User: The target is acetolactate synthase from Chryseobacterium, possibly just one domain, and the binder is an antibody Fv. What is the site like?

Target: MKTEHKEYTITAYTEDYFGLISRINAIFSRRRISIQTFHVGPSETETVKKFIIVIRETEESVQKITRQMEKQVDVLEVHYHKNPHFTAMEYAS

Starting design: VH: QVQLKESGPGLVAPSQSLSITCTVSGFPLVFVVVNWVRQPPGKGLEWLGMIDDIGLKDYNSALKSRLSISKDNSKSQVFLKMNSLHTDDTARYYCARSRNNNLGYWGQGTTLTVSS VL: DIQMTQSPASLSASVGETVTITCRASGNIGEFFAWYQQKQGKSPQLLVYYADSLEDGVPSRFSGSGSGTQYSLKINSLQPEDFGSYYCQHKKDDLYTFGGGTKLEIK

Folding the sequences together gives this model.
């Protein structure tokens, strides 16, 4: 059985609370997902941080991760987009 | 309180262009994804497209050549343009903002009639 | 593209009955699956998100279930306010797709 992985960018907007970076990272590490890019920095609003996280997974996996991120108390918004220029990789499952 | 309100021309002739404005309040537009949905009279819902926080856009593949979505974060407005109107484009047009990654907040919609 | 088939297209039922509305996809879809209610002349309202989570304020007589290619909305003990139209929706490949709708009418 072949599982197609694509590259996704997950964007999250959060309040700047202690320990949030570690909680978000744990979502990926518990799933043993290799993160291609992990960025956290300021957003357009002074009190809100922006996370940009790039992974290579199935869309089903990205939707599960996004759901889990949205359940975090300090998360205001989470969404994802498929990266348009990434050639899909196939994995045996 | 989250609110979305659509405003548009009401009646437009075939082959003309549509411009509808969604004005939002109760949340910063800069962080969110806004979607457009239409409903022809007596028919079901049809997703038209969306614009995200950084201005990336996706469109219904069947309508993509005629649609353009844009926004102005400073005015809290999202814009839908549709070119080359047909009578089949007669519908109620909604804007909607995501909640829990589904369409949780809807405007009341604005009716477009395409008629000679 | 994944096709959504919503059934039935219309349904007549009496107050107090239990009904089930089904959406079937032509291929696997993920967790971003929702159900909407639309009463005559009103905007759609979100009922269920993530396939099985109830939106705040939605009565517990509504329940969603399913995964993969088949999803259902069940309404136990129908009330007069439950009559109207129902739509499923999913997100896949950055696109949203609605089902064709189910009109639930009083018998």
């Amino acid at each position: 059985m072949k599982t197609e992985h694509k590259e996704y960018t997950i964007t999250a907007y959060t309040e700047d609370y202690f320990g949030l970076i570690s909680r978000i990272n744990a979502i990926f590490s518990r799933r043993r997902i290799s993160i291609q890019t992990f960025h956290v920095g300021p957003s357009e609003t002074e009190t809100v941080k922006k996370f940009i996280i790039v992974i290579r997974e199935t869309e089903e996996s990205v939707q599960k991760i996004t759901r889990q991120m949205e359940k975090q108390v300090d998360v205001l918004e989470v969404h994802y987009h498929k990266n348009p220029h990434f050639t899909a990789m196939e994995y045996a499952s | 309180q989250v609110q979305l309100k659509e405003s548009g021309p009401g009646l437009v002739a075939p082959s003309q262009s549509l411009s509808i404005t969604c004005t939002v309040s109760g949340f910063p537009l800069v962080f969110v994804v806004v979607n457009w949905v239409r409903q022809p009279p007596g028919k079901g819902l049809e997703w038209l497209g969306m614009i995200d926080d950084i201005g990336l856009k996706d469109y219904n593949s069947a309508l993509k050549s005629r649609l353009s979505i844009s926004k102005d974060n400073s005015k809290s407005q999202v814009f839908l343009k549709m070119n080359s109107l047909h009578t089949d484009d007669t519908a109620r047009y909604y804007c909607a903002r995501s909640r829990n990654n589904n369409l949780g907040y809807w405007g009341q919609g604005t009716t477009l009639t395409v008629s000679s | 593209d994944i096709q959504m088939t919503q059934s039935p297209a219309s349904l007549s039922a009496s107050v107090g009955e239990t009904v089930t509305i089904t959406c079937r996809a032509s291929g696997n879809i993920g967790e971003f699956f929702a159900w909407y209610q639309q009463k005559q002349g009103k905007s759609p309202q979100l009922l269920v998100y993530y396939a099985d989570s109830l939106e705040d304020g939605v009565p517990s007589r509504f329940s969603g279930s399913g995964s993969g290619t088949q999803y259902s909305l069940k309404i136990n003990s129908l009330q007069p306010e439950d009559f109207g139209s129902y739509y499923c929706q999913h997100k896949k490949d950055d696109l949203y797709t609605f089902g064709g709708g189910t009109k639930l009418e009083i018998k």

Model: It spans a charged helix, from Glu59 to Lys71, and neighbouring strands bearing Tyr13 and the stretch from Leu76 to Lys82. Unprefixed residues belong to the target, while H: and L: mark the antibody's heavy and light chains, each numbered sequentially. Every structure and binding outcome here is computed, not measured.

User: What does swapping L:lysine 92 to arginine do?

Model: It gives a predicted gain and becomes the current lead. Lysine forms a salt bridge with Glu60, whereas arginine's broader charged group reaches Glu59 too. That may help, though contacts also change elsewhere, including a new bridge from H:Arg99 to Glu70.

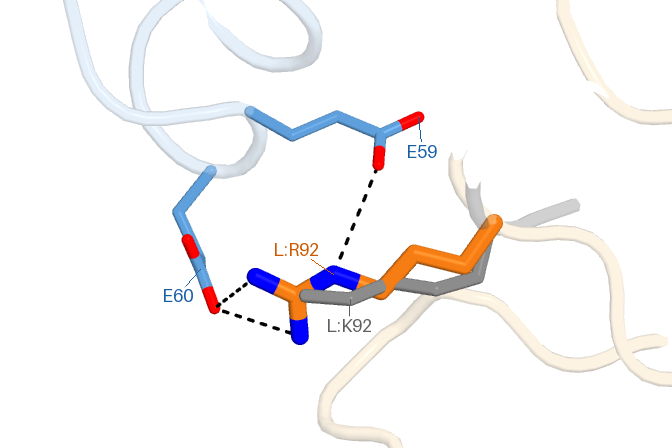
L:lysine 92 to arginine beside Glu59 and Glu60, with the old side chain gray, the new one orange and target residues blue. Throughout, dashed lines are the polar contacts of just the one model drawn; the text follows the consensus of the predictions, so the two can differ.

User: And H:leucine 56 to glutamate?

Model: Predicted affinity is lower, so leucine stays. Both side chains only graze His81, which explains little. Elsewhere, H:Asp53 loses its bonds to Lys50 and His79, a possible indirect cost.

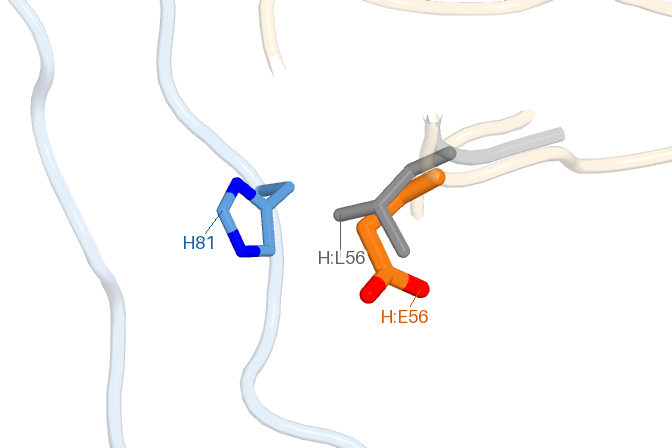
H:leucine 56 to glutamate beside His81.

User: What about H:asparagine 100 to lysine with L:aspartate 94 to asparagine?

Model: This design takes a large predicted loss. H:Asn100 hydrogen-bonds to Thr66 and Glu70, while lysine hardly reaches Glu70. L:Asn94 improves on aspartate's faint contacts, meeting His81 and the Lys82 backbone. The lost helix bonds may matter, but neither swap is isolated.

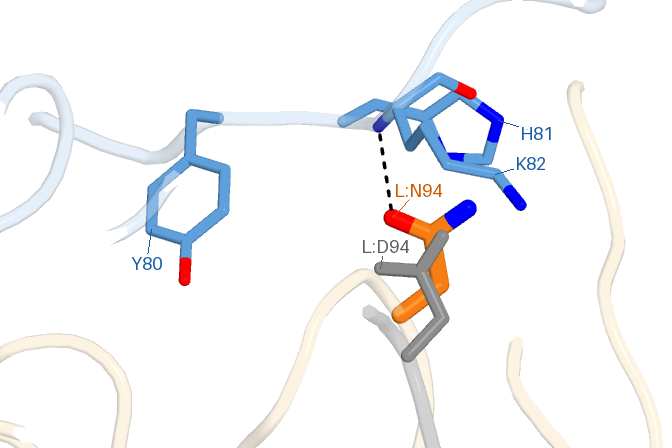
L:aspartate 94 to asparagine near Tyr80, His81 and Lys82.

User: How about H:aspartate 52 to isoleucine with H:asparagine 101 to aspartate?

Model: Predicted affinity is essentially unchanged, and the current lead stands. Isoleucine sits more snugly against His81. H:Asp101 keeps the hydrogen bond to Tyr80 and adds one to Gln63, but approaches the similarly negative Glu59, so benefits and costs may cancel.

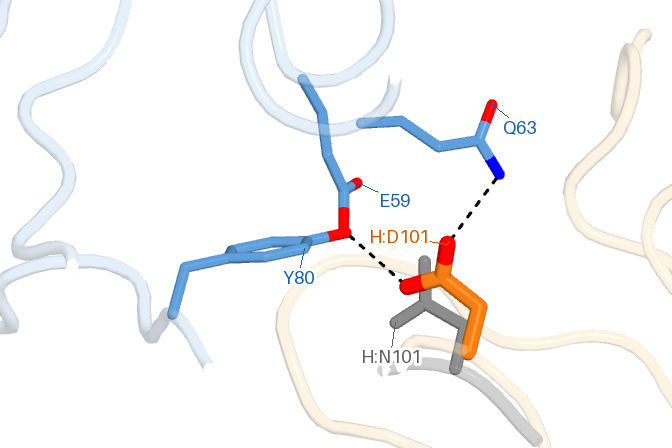
H:asparagine 101 to aspartate among Glu59, Gln63 and Tyr80.

User: What happens with L:glutamate 31 to isoleucine?

Model: A predicted loss follows. Isoleucine lies along Gln63, Lys64 and Arg67 but gives up glutamate's salt bridge to Arg67. This positive patch appears to prefer an opposite charge to extra hydrocarbon.

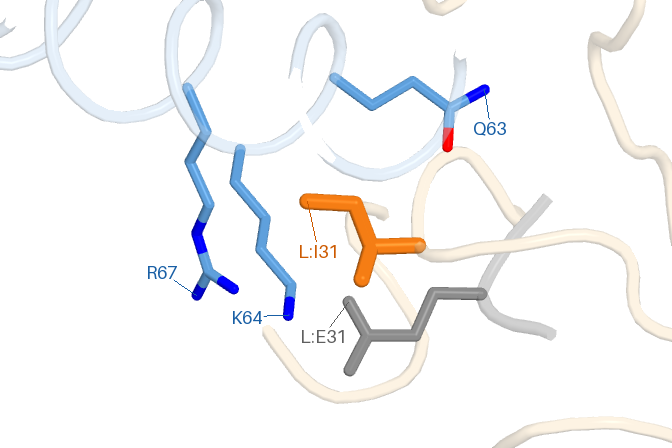
L:glutamate 31 to isoleucine beside Gln63, Lys64 and Arg67.

User: Suppose that swap joins H:aspartate 52 to isoleucine and L:aspartate 93 to glutamate?

Model: Predicted affinity is lower than the current lead's. H:Ile52 rests against His81, but the Arg67 bridge is again missing. L:Glu93 keeps aspartate's bridge to Lys6 while losing Tyr8 and Lys82. The L:Ile31 swap could account for the loss, leaving the others' effects unclear.

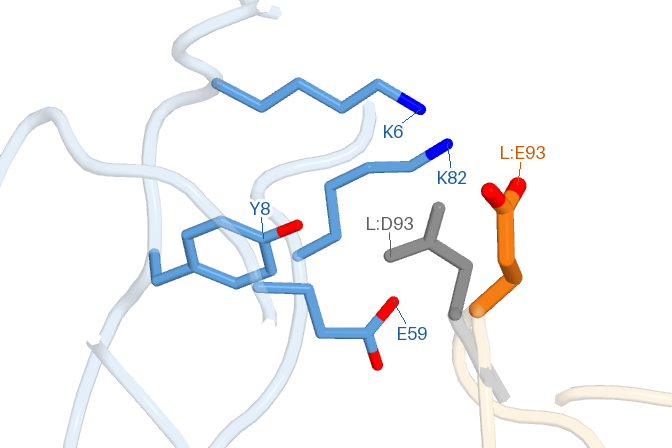
L:aspartate 93 to glutamate with Lys6, Tyr8, Glu59 and Lys82.

User: And H:valine 32 to proline with L:aspartate 94 to phenylalanine?

Model: The predicted loss is large. Faint contacts become closer ones, proline against Glu77 and phenylalanine against His81 and Lys82. However, the antibody shifts, and H:Phe31 leaves Val48. Either proline's rigidity or the ring's bulk might disturb the fit.

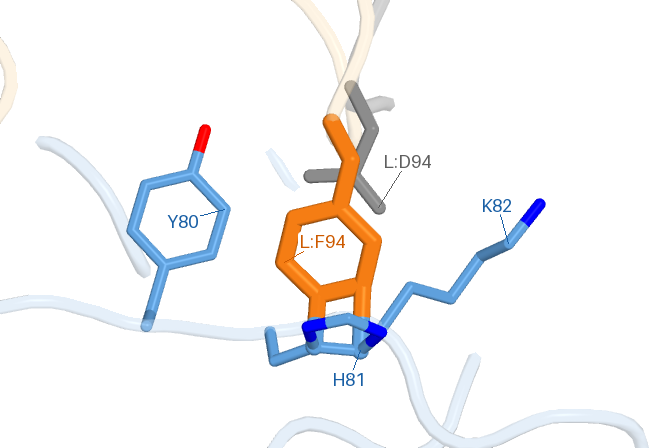
L:aspartate 94 to phenylalanine near Tyr80, His81 and Lys82.

User: What does H:arginine 97 to asparagine do?

Model: Predicted affinity is much lower. Arginine forms a salt bridge with Glu77, while the shorter, neutral asparagine finds no lasting contact. Leaving that acid without its partner is a plausible cause.

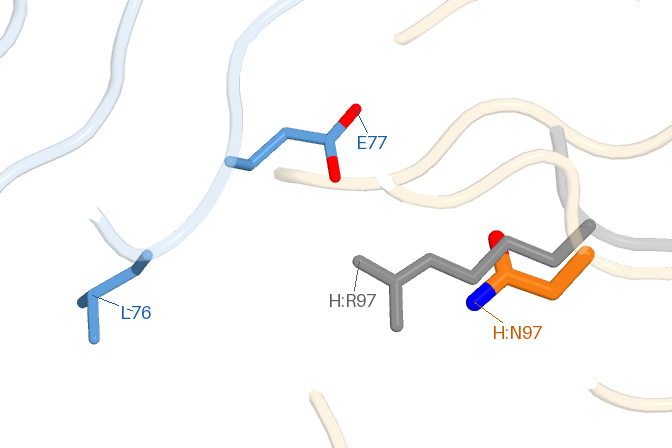
H:arginine 97 to asparagine near Leu76 and Glu77.

User: How does H:aspartate 52 to threonine fare with L:arginine 92 to glutamate?

Model: Predicted affinity holds about level, and neither swap is kept. Threonine draws closer to His81, while glutamate forfeits the bridges to Glu59 and Glu60. Either those bridges matter less than they seem to, or new heavy-chain contacts compensate.

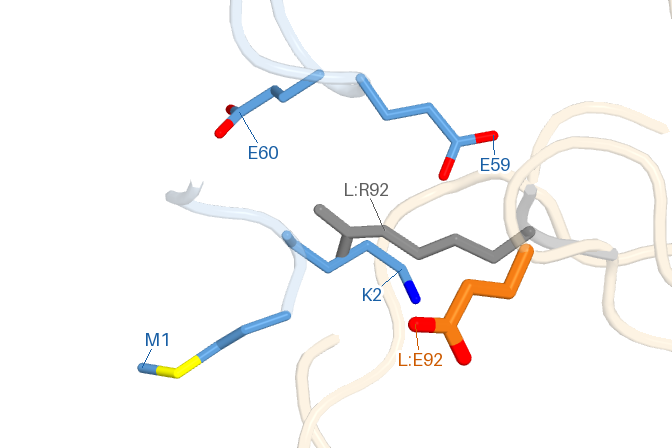
L:arginine 92 to glutamate with Met1, Glu59 and Glu60.

User: What about H:phenylalanine 31 to lysine?

Model: It brings a large predicted loss. The ring nestles among Tyr13, Ser43 and Val48. Lysine still meets Tyr13 but turns to Glu44 and Thr45, and the antibody moves. This partly hydrophobic patch probably suits a ring better than a flexible, charged chain.

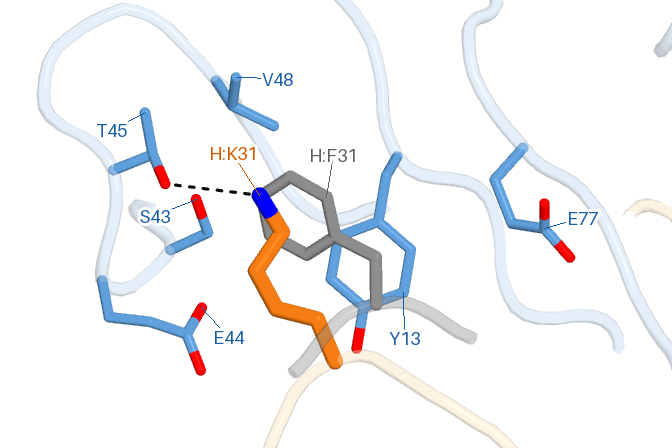
H:phenylalanine 31 to lysine near Tyr13, Ser43, Glu44, Thr45 and Val48.

User: And H:phenylalanine 27 to isoleucine?

Model: Predicted affinity is far lower. Phenylalanine touches Leu76, and isoleucine makes no stable contact. Yet designs with unchanged predictions also lose that contact, so it is an incomplete explanation. The ring might support its own loop.

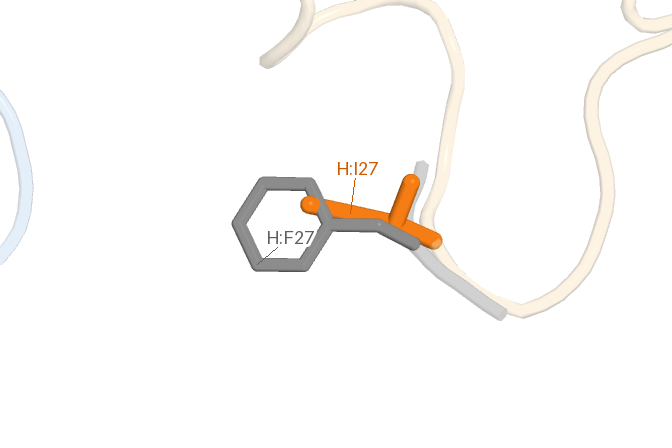
H:phenylalanine 27 to isoleucine, with the old binder laid onto the new pose.

User: What comes of combining H:aspartate 53 to methionine, H:asparagine 100 to lysine and L:phenylalanine 32 to tyrosine?

Model: Together they give a predicted gain, and all join L:Arg92 in the current lead. Methionine trades aspartate's polar bonds for broad contact across Thr11, Tyr13, Glu77, Val78 and His79. Where phenylalanine leans on Glu59, Glu60 and Gln63, tyrosine hydrogen-bonds to Thr66, Glu70 and the Arg67 backbone. This may replace the bonds H:Asn100 supplies, as lysine simply rests against Glu70. The antibody also repositions, losing the bridge from H:Arg97 to Glu77, so no single swap earns the credit.

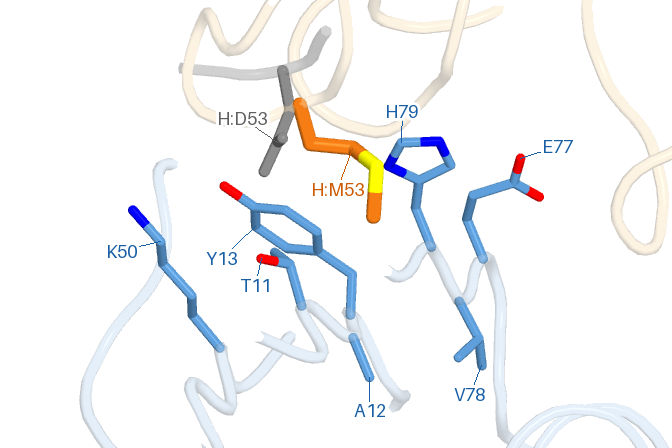
H:aspartate 53 to methionine with Thr11, Tyr13, Lys50, Glu77, Val78 and His79.

User: How about H:aspartate 52 to serine with L:glycine 30 to glutamate?

Model: Against the new lead, this is a large predicted loss. H:Asp52 now hydrogen-bonds to His79, which serine scarcely reaches. Glycine only brushes Gln63, whereas glutamate puts negative charge beside Glu60. Either change could hurt.

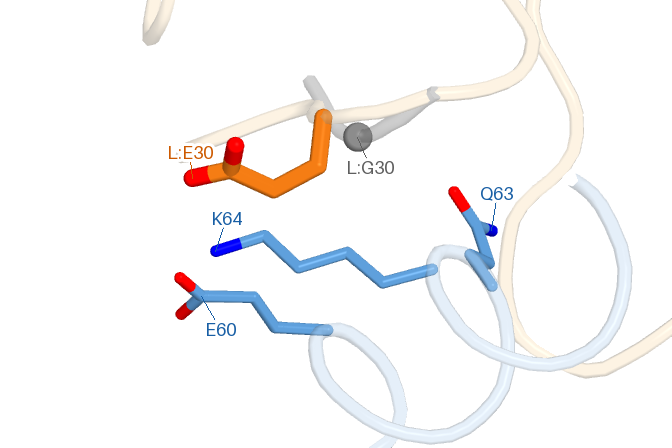
L:glycine 30 to glutamate near Glu60, Gln63 and Lys64.

User: And H:leucine 56 to threonine with L:tyrosine 50 to arginine?

Model: Predicted affinity ends up much lower. Threonine preserves contact with His81, although H:Asp58 loses its hydrogen bond there. Arginine drops tyrosine's hydrogen bond to Glu70 and sets positive charge against Arg67. Repulsion is a reasonable suspect, but the swaps cannot be separated.

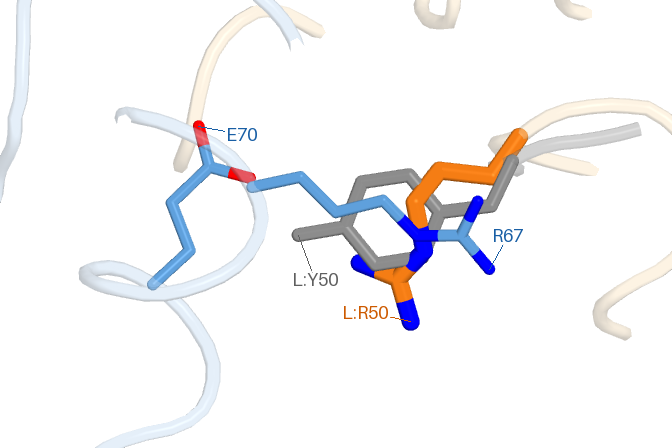
L:tyrosine 50 to arginine beside Arg67 and Glu70.

User: What about H:valine 32 to histidine with L:aspartate 93 to glutamate?

Model: Predicted affinity is higher, and both swaps are kept. Valine only skims Glu77, while histidine hydrogen-bonds to it and touches Leu76. L:Glu93 stays near Glu59 but forms bridges to Lys6 and Lys82 that aspartate lacks in this pose. Longer reach may help at either position.

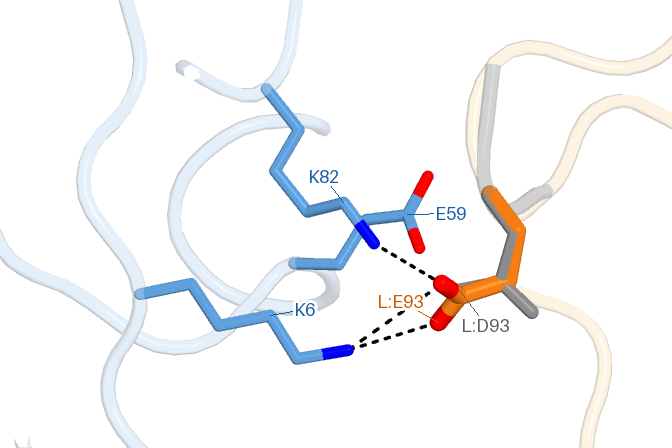
L:aspartate 93 to glutamate with Lys6, Glu59 and Lys82.

User: Which design is best overall?

Model: The one carrying H:His32, H:Met53, H:Lys100, L:Tyr32, L:Arg92 and L:Glu93. Its predicted affinity is far higher than the starting design's, and its interface is modelled with confidence.

Final design: VH: QVQLKESGPGLVAPSQSLSITCTVSGFPLVFHVVNWVRQPPGKGLEWLGMIDMIGLKDYNSALKSRLSISKDNSKSQVFLKMNSLHTDDTARYYCARSRKNNLGYWGQGTTLTVSS VL: DIQMTQSPASLSASVGETVTITCRASGNIGEYFAWYQQKQGKSPQLLVYYADSLEDGVPSRFSGSGSGTQYSLKINSLQPEDFGSYYCQHKREDLYTFGGGTKLEIK

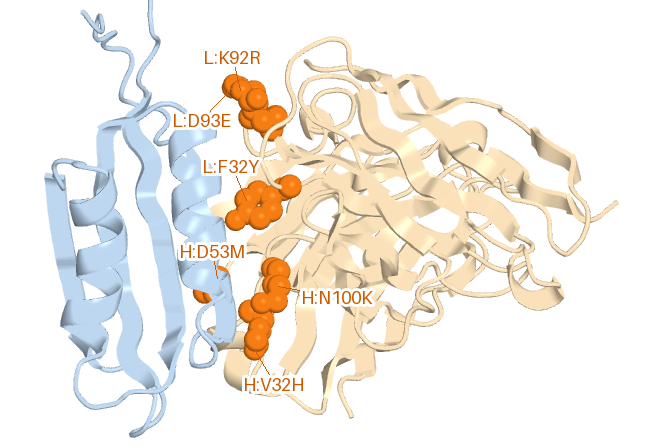
The final complex, with the target pale blue, the binder pale orange and side chains that differ from the start as orange spheres.

User: So what does this target want from a binder?

Model: On the strands, the predictions favor an aromatic ring at H:Phe31 against Tyr13 and Val48. They also favor designs with flexible, hydrophobic H:Met53 and hydrogen-bonding partners for Glu77 and His79, here H:His32 and H:Asp52.

Along the helix, they favor acidic L:Glu31 facing Arg67, and hydroxyl-bearing rings at L:Tyr32 and L:Tyr50 for Glu70. L:Arg92 outperforms lysine near Glu59 and Glu60, though positive charge there may be dispensable. Nearby, the long acid L:Glu93 reaches Lys6 and Lys82. Preferences drawn from combined swaps are the less certain ones.

The predictions argue against lysine in place of H:Phe31, glutamate in place of H:Leu56 and, more tentatively, like charges at L:Gly30 or L:Tyr50. They also favor keeping H:Phe27 and H:Arg97, since replacing either brings a large predicted loss in the earlier pose, even though neither holds a steady target contact in the final one.